A Nanobody on a CBM2 Domain, One Swap at a Time

The target, a CBM2 domain-containing protein: MAVYSVVNSWSGGFQGSVEVMNHGTSPLNGWAVQWKPGTGTTIGSAWNGALTKGSDGSVTVRNVDHNRVINPDGSVTFGFTATSSGNNFPVGTIGCVG
The starting binder, a nanobody of 119 residues: QVQLQESGGGLVQSGGSLRLSCAASRNISSFAWMGWYRQAPGNQRELVASILSNDSTDYVDSVKGRFTISRDIAENTVYLQMNSLNPEDTAVYYCKGSAVVNFEWEHYWGKGTQVTVSS

Predicted structure:
């Protein structure tokens, strides 16, 4: 399950923080969060996560080495910057993939 | 200081219904999301239902169609309506709220309320 919040905003952009949670009963070994930002929203950069942009406008943020494992009832956090307004995340990420 | 207080638990017969309440000491619209968890003896605590700040909801499969999470911003309260209860729903139910404070995610937990479903 992944949930984001806007933590800072300015004219033409914002900064988001995402919490990636393991609500399962076994450790996750690797995780990825994928979504398609709304029209006019572009993800610029990310930290504590490896950003990849798809040709269809989707974005994927995968774990980095130091936060790859999420134990049960645990979480990791990544941040990102974006331009424009609006951003859509999935309601949650259950069973993250490596 | 944020406080969450659950109520509405108790003993109920199989097939019965209960409504849990979670009263918050702060405006619940300030949370990015809130949820209900449960923990039966000998088991890990599991998420049962969640509600986001846009009122989008999600449920664990075992309660879909039986449980409904909702909130009332004016009463500053999150609810869990539990219908068609069975003994496997017996657990301590916890309310959780989550928000970002100073660029860090903070989690607030209630103390829990016991739900016991007899056969």
């Amino acid at each position: 399950m992944a949930v984001y919040s806007v933590v800072n905003s300015w004219s033409g952009g914002f900064q988001g923080s995402v919490e990636v949670m393991n609500h399962g009963t076994s450790p996750l070994n690797g995780w990825a969060v994928q979504w398609k930002p709304g029209t006019g929203t572009t993800i610029g950069s990310a930290w504590n996560g490896a950003l990849t942009k798809g040709s269809d406008g989707s974005v994927t943020v995968r774990n980095v080495d130091h936060n790859r494992v999420i134990n049960p009832d645990g979480s990791v956090t990544f941040g990102f910057t974006a331009t424009s307004s609006g951003n859509n995340f999935p309601v949650g990420t259950i069973g993250c993939v490596g | 200081q944020v406080q969450l207080q659950e109520s509405g638990g108790g003993l109920v017969q199989s097939g019965g219904s209960l409504r849990l309440s979670c009263a918050a000491s702060r405006n619940i619209s300030s949370f990015a999301w809130m949820g209900w968890y449960r923990q039966a003896p000998g088991n890990q605590r599991e998420l049962v239902a969640s509600i986001l700040s846009n009122d989008s909801t999600d449920y664990v499969d075992s309660v879909k169609g039986r449980f409904t999470i909702s909130r009332d911003i004016a009463e500053n309260t999150v609810y869990l309506q539990m219908n068609s209860l069975n003994p496997e729903d017996t657990a301590v139910y916890y309310c959780k709220g989550s928000a970002v404070v100073n660029f860090e995610w903070e989690h607030y937990w209630g103390k829990g309320t016991q739900v016991t479903v007899s056969s």

CBM2 domains are best known as carbohydrate-binding modules, many of which attach to cellulose. Residues are numbered sequentially along each chain, so the nanobody numbers don't follow an antibody scheme. Nothing here is tested at the bench: the structures and the effects on binding all come from computation.

Look at the site first. The nanobody lies across target strands carrying V3, Y4, S5, V7, S17, E19, M21 and T77, with M1 and H23 in nearby loops. It is a mixed surface: greasy side chains, small hydroxyls and one acid, E19. On the binder, W33 in CDR1 sits against M1, V3 and M21, and framework L47 against H23. In CDR3, V100 and F103 both meet V7, W105 spreads over V3, Y4, S5, S17, E19 and T77 with a hydrogen bond to S17, and H107 hydrogen-bonds to E19. We change this binder a swap or two at a time, and the baseline is always the best design so far.

Is binding to the target enhanced by the L52F, D58Y variant? Both residues are in CDR2. In the baseline, L52 just grazes the target's M1 and V3, and D58 has no lasting contact.
Prediction: No, diminished. Neither new ring can be placed with confidence, so the contacts don't say why, or which swap is to blame. The baseline stays.

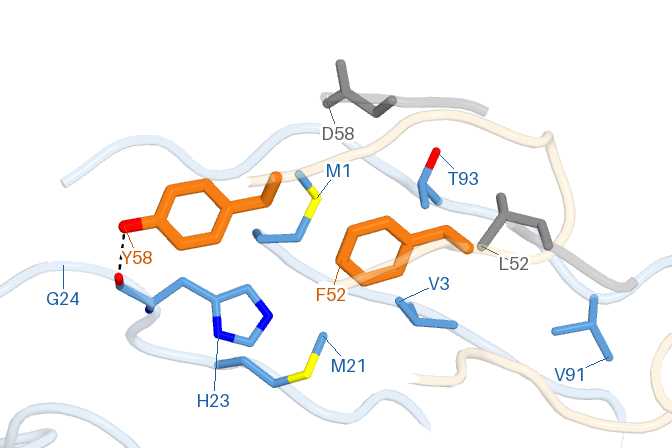
Close-up of L52F and D58Y near target residues M1, V3, M21, H23, G24, V91 and T93, with the old side chains gray, the new ones orange and the target's residues blue. Dashes in these pictures mark polar contacts in a single prediction; the text counts only contacts that most of the models share.

Would ordering V100→T give me a better binder than I have now? V100, in CDR3, rests against the target's V7.
Prediction: Yes, a better binder. T100 keeps V7, adds contact with S5 and hydrogen-bonds to it. The likely reason is that threonine brings a hydroxyl while staying small and partly greasy. This variant becomes the baseline.

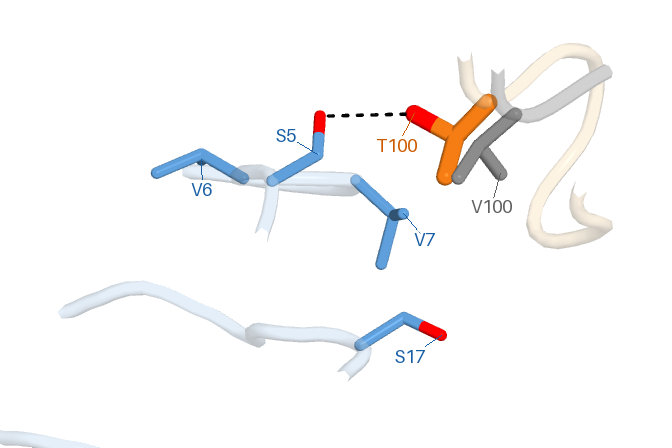
Close-up of V100T beside target residues S5, V6, V7 and S17.

Is binding impaired by S50→D? S50, in CDR2, sits against the target's M1, and the swap puts a negative charge there.
Prediction: Yes, impaired, and by a large margin. The model finds no dependable position for D50. A charge next to a greasy methionine is a plausible cause, though only an inference. The baseline stays.

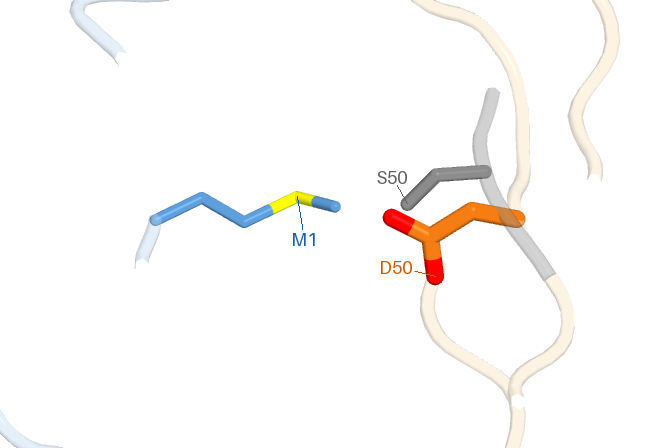
Close-up of S50D near target residue M1.

Would W105→Y hurt how this binder sticks to the target? W105 is the broad CDR3 residue, lying over V3, Y4, S5, S17, V18 and E19 and hydrogen-bonding to S17.
Prediction: No, likely no real effect. Y105 gives up V3 and Y4 but touches S17, V18, E19 and T77, and its side chain hydrogen-bonds to S5 and to the backbone of S5 and S17. Nearby, W33 and S98 gain hydrogen bonds to E19, and the backbone of F103 gains one to S17, while T100 loses S5. Perhaps the new polar contacts offset the lost ones. The baseline keeps W105.

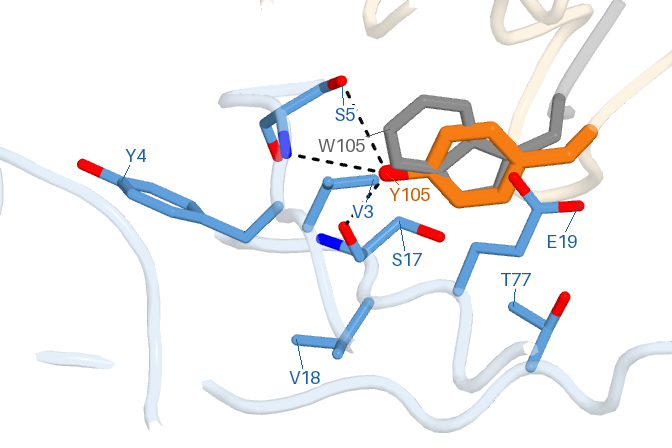
Close-up of W105Y over target residues V3, Y4, S5, S17, V18, E19 and T77.

Is binding better after F103→Y, or not? F103, in CDR3, lies against the target's V7 and N8. The swap keeps the ring and adds a hydroxyl.
Prediction: Better, yes. Y103 holds V7 and N8, reaches Q15 as well, and hydrogen-bonds to N8. The likely gain is a polar group facing polar neighbors, at no cost to the ring's contact with V7. Y103 joins the baseline.

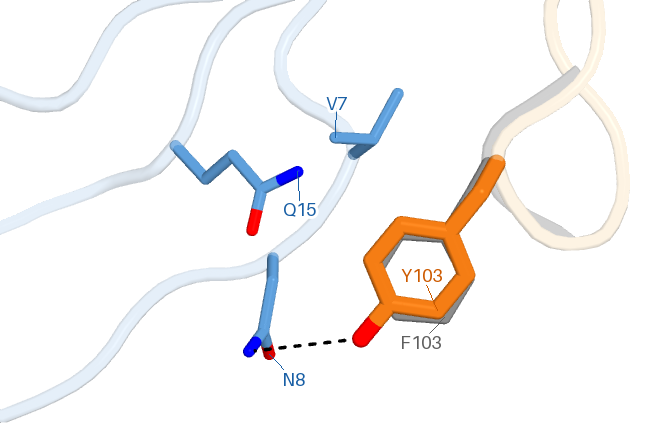
Close-up of F103Y beside target residues V7, N8 and Q15.

Is binding to the target enhanced by the L52V variant? In the current baseline, L52 leans on the target's V91. Valine is also greasy, but shorter.
Prediction: No, diminished. V52 loses V91 and only skims M1 and V3, though W33 picks up H23. The shorter side chain probably gives up useful greasy contact here. L52 stays in the baseline.

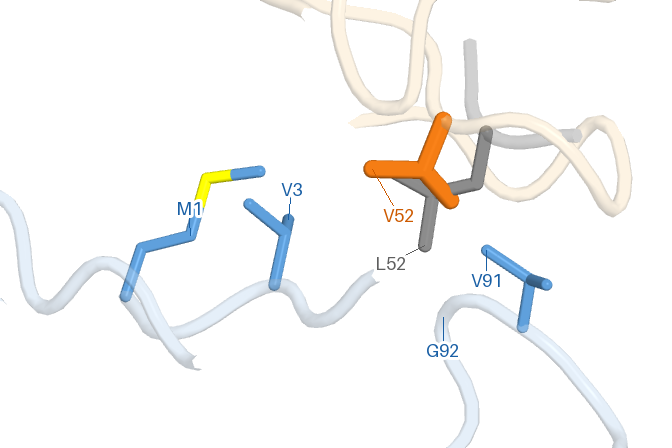
Close-up of L52V near target residues M1, V3, V91 and G92.

Would ordering S50→R with L52→G give me a better binder than I have now? S50 makes slight contact with the target's M1, and L52 rests on V91. One swap adds a long, positively charged side chain; the other removes a side chain altogether.
Prediction: No, a much worse binder. Neither new residue is placed with confidence. Either the added charge or the lost greasy contact could be responsible, and this pair can't separate them. The baseline stays.

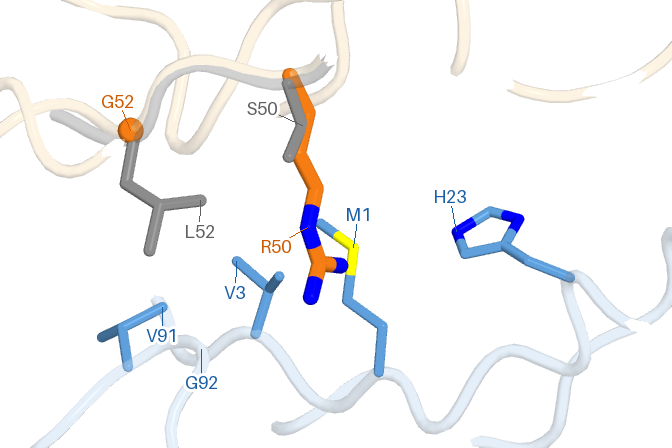
Close-up of S50R and L52G, laid onto the earlier design's pose, near target residues M1, V3, H23, V91 and G92.

Is binding impaired by S98→H? S98 starts CDR3 and has no steady contact with the target in the baseline.
Prediction: Not at all; it's enhanced. H98 hydrogen-bonds to E19. Around it, A32 comes to rest on V3, and W33 gains H23 but lets go of M1. A polar ring within reach of an acid is the likely benefit. H98 joins the baseline.

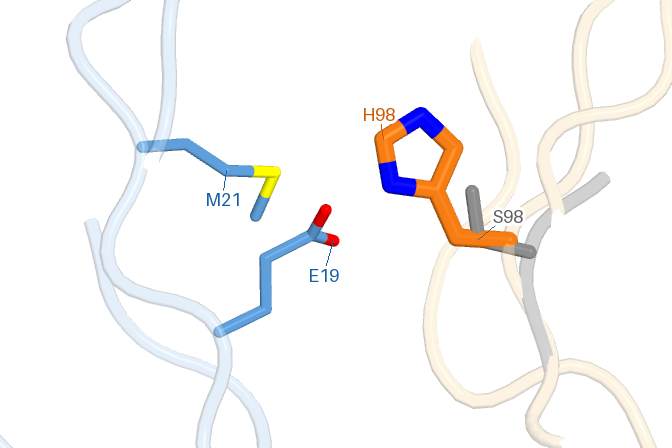
Close-up of S98H beside target residues E19 and M21.

Would L52→V together with D58→K hurt how this binder sticks to the target? L52 now sits against M1, and D58 still has no steady partner. The second swap turns a negative charge into a positive one.
Prediction: No, it should help, actually. V52 settles on T93, and K58 makes only faint contact with M1. L52V alone is predicted to weaken an earlier baseline, so K58, the pairing or the changed surroundings may matter; the contacts don't settle it. Both swaps join the baseline.

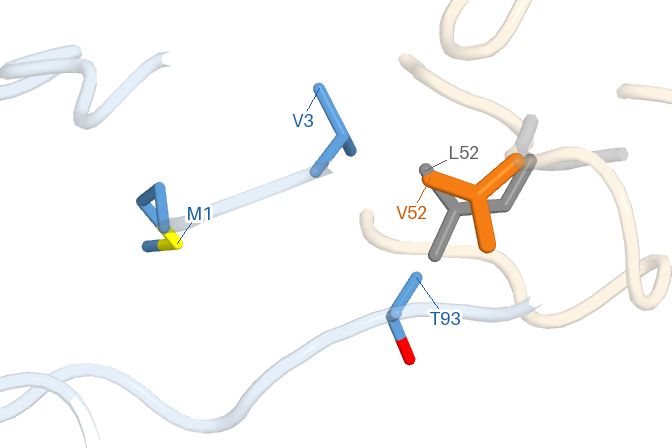
Close-up of L52V near target residues M1, V3 and T93.

Is binding better after S50→G and E106→V, or not? In this baseline, neither S50 nor E106, a CDR3 residue, has a steady contact with the target.
Prediction: Not better; unchanged. G50 and V106 touch nothing steadily either, though Y37, a framework residue of the binder, gains a hydrogen bond to H23. With no direct contacts lost or won, little change is unsurprising. The baseline stays.

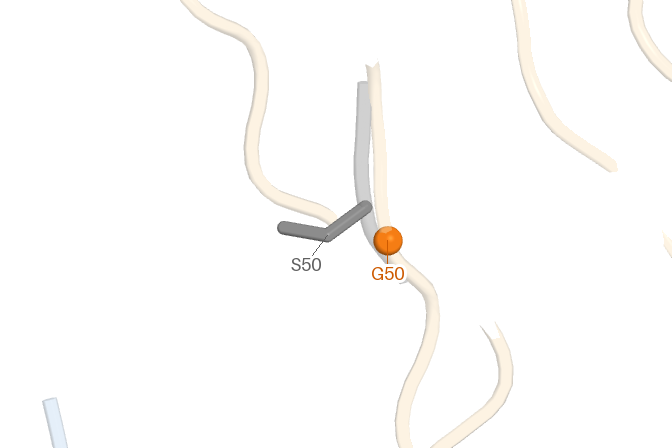
Close-up of S50G, with no target residue close enough to be drawn.

Is binding to the target enhanced by the E106V variant, now on its own? E106 has no steady target contact, and the swap trades a charge for a greasy side chain.
Prediction: No, essentially unaltered. V106 finds no partner, and V52 loses its contact with T93. Position 106 probably lies too far from the target for its charge to count for much. The baseline keeps E106.

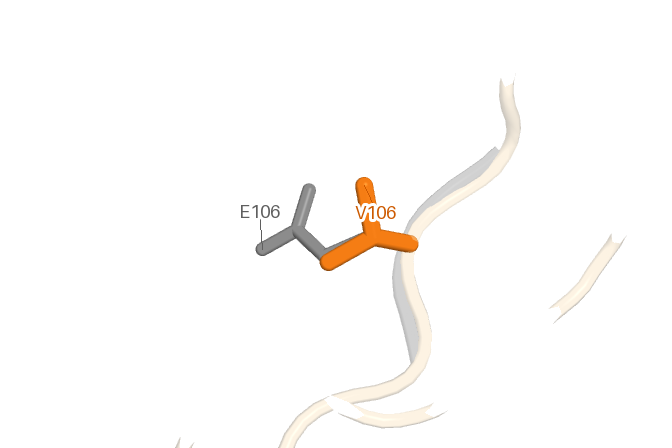
Close-up of E106V, with no target residue close enough to be drawn.

Would ordering W33→T give me a better binder than I have now? W33, in CDR1, lies against the target's V3, M21 and H23.
Prediction: No, a much worse binder. T33 keeps only V3. A32 loses V3 and L47 loses H23, while Y37 moves onto H23. Threonine is too small to replace the tryptophan's broad aromatic surface, which likely explains the drop. W33 stays in the baseline.

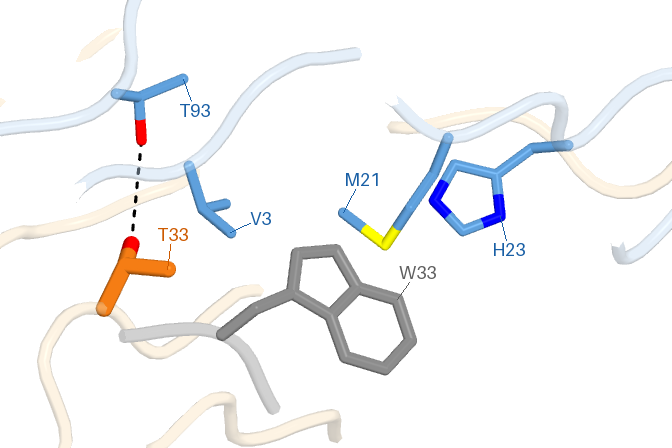
Close-up of W33T near target residues V3, M21, H23 and T93.

Is binding impaired by V101→I? V101, in CDR3, has no steady contact with the target, and isoleucine is only slightly larger.
Prediction: No, it's preserved. I101 makes no steady contact, and V52 loses T93. A small greasy change away from the target probably has little to act on. The baseline stays.

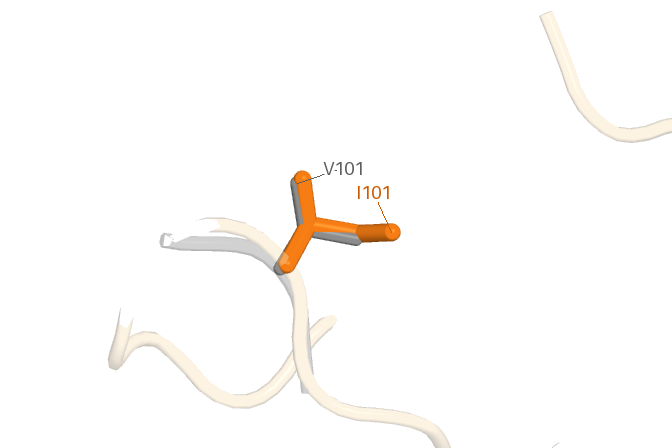
Close-up of V101I, with no target residue close enough to be drawn.

Would A99→L hurt how this binder sticks to the target? A99 sits between H98 and T100 in CDR3, yet has no steady target contact of its own.
Prediction: No, likely no real effect. The larger L99 finds no partner either, and again V52 loses T93. Added greasy bulk seems to gain nothing where it meets no target surface. The baseline keeps A99.

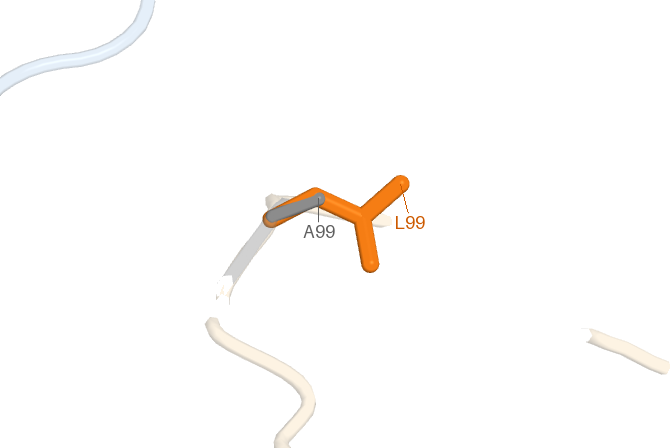
Close-up of A99L, with no target residue close enough to be drawn.

Is binding better after S50→G and V101→I, or not? Neither old residue holds the target steadily in this baseline.
Prediction: Not better; unchanged. The new residues make no steady contact, though Y37 both touches H23 and hydrogen-bonds to it. Why that extra contact brings no gain isn't clear from the model. The baseline stays.

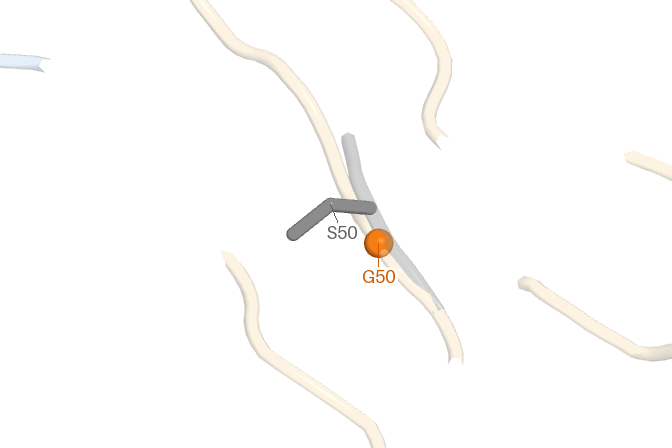
Close-up of S50G, with no target residue close enough to be drawn.

Is binding to the target enhanced by the S53G variant? S53, in CDR2, has a marginal contact with the target's G92, and glycine has no side chain to offer.
Prediction: No, essentially unaltered. G53 has no steady contact, and so little was there before that its loss probably costs little. The baseline keeps S53.

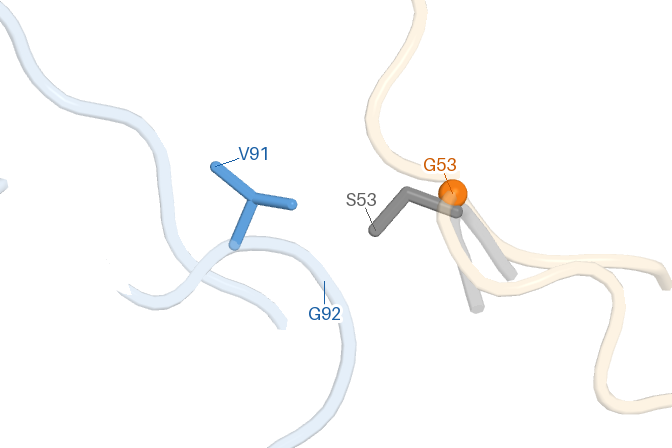
Close-up of S53G near target residues V91 and G92.

Would ordering S53→I with H107→R give me a better binder than I have now? S53 lightly meets G92. H107, in CDR3, rests on E19 and hydrogen-bonds to it.
Prediction: No, a worse binder. I53 has no steady contact, yet R107 forms a salt bridge with E19 and a hydrogen bond to S75. On contacts alone that looks stronger, so they don't explain the result, and the pair doesn't show which swap does the harm. The baseline stays.

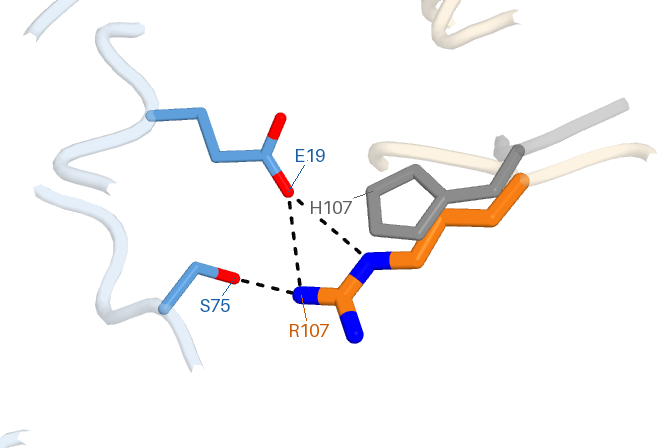
Close-up of H107R beside target residues E19 and S75.

That is the last variant, so the baseline is now the overall best: the start plus V100T, F103Y, S98H, L52V and D58K. It is predicted to bind far better than the start, with moderate confidence in its modelled interface.

The final design: QVQLQESGGGLVQSGGSLRLSCAASRNISSFAWMGWYRQAPGNQRELVASIVSNDSTKYVDSVKGRFTISRDIAENTVYLQMNSLNPEDTAVYYCKGHATVNYEWEHYWGKGTQVTVSS

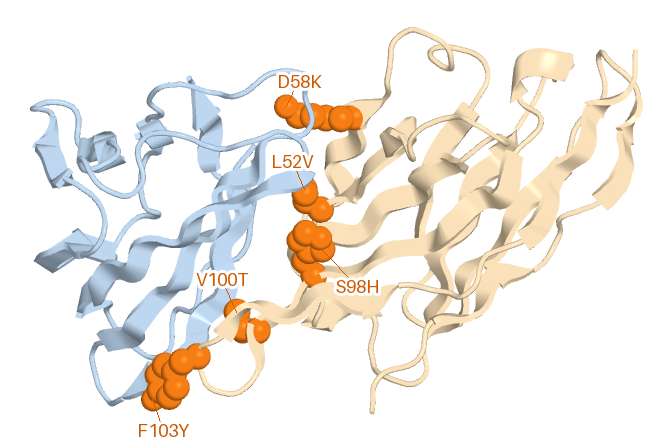
The whole final complex, with the target pale blue, the binder pale orange and the side chains that differ from the start shown as orange spheres.

So what does this target want from a binder? The predictions favor a broad aromatic at 33, over V3, M21 and H23; threonine there is much worse. At 105 they favor a large aromatic that can also hydrogen-bond, and tryptophan and tyrosine come out about equal. Along the strands, they favor side chains that pair greasy contact with a polar group: threonine at 100 for S5 and V7, tyrosine at 103 for V7, N8 and Q15. Near E19 they favor histidine at 98, and histidine at 107 is the safer choice, since arginine there has been tried only alongside S53I, in a weaker pair.

CDR2 calls for more care. At 50, the predictions favor small and uncharged: aspartate is much worse, arginine is much worse in a pair with L52G, and glycine is neutral in both pairs that carry it. At 52, valine is favored only together with lysine at 58; alone, on an earlier baseline, it is worse. Phenylalanine and glycine at 52 also do poorly, each in a pair. Positions 99, 101 and 106 have no steady hold on the target, and the swaps tried there change little, as does glycine at 53. The predictions favor leaving those alone and spending effort where a side chain can meet the target.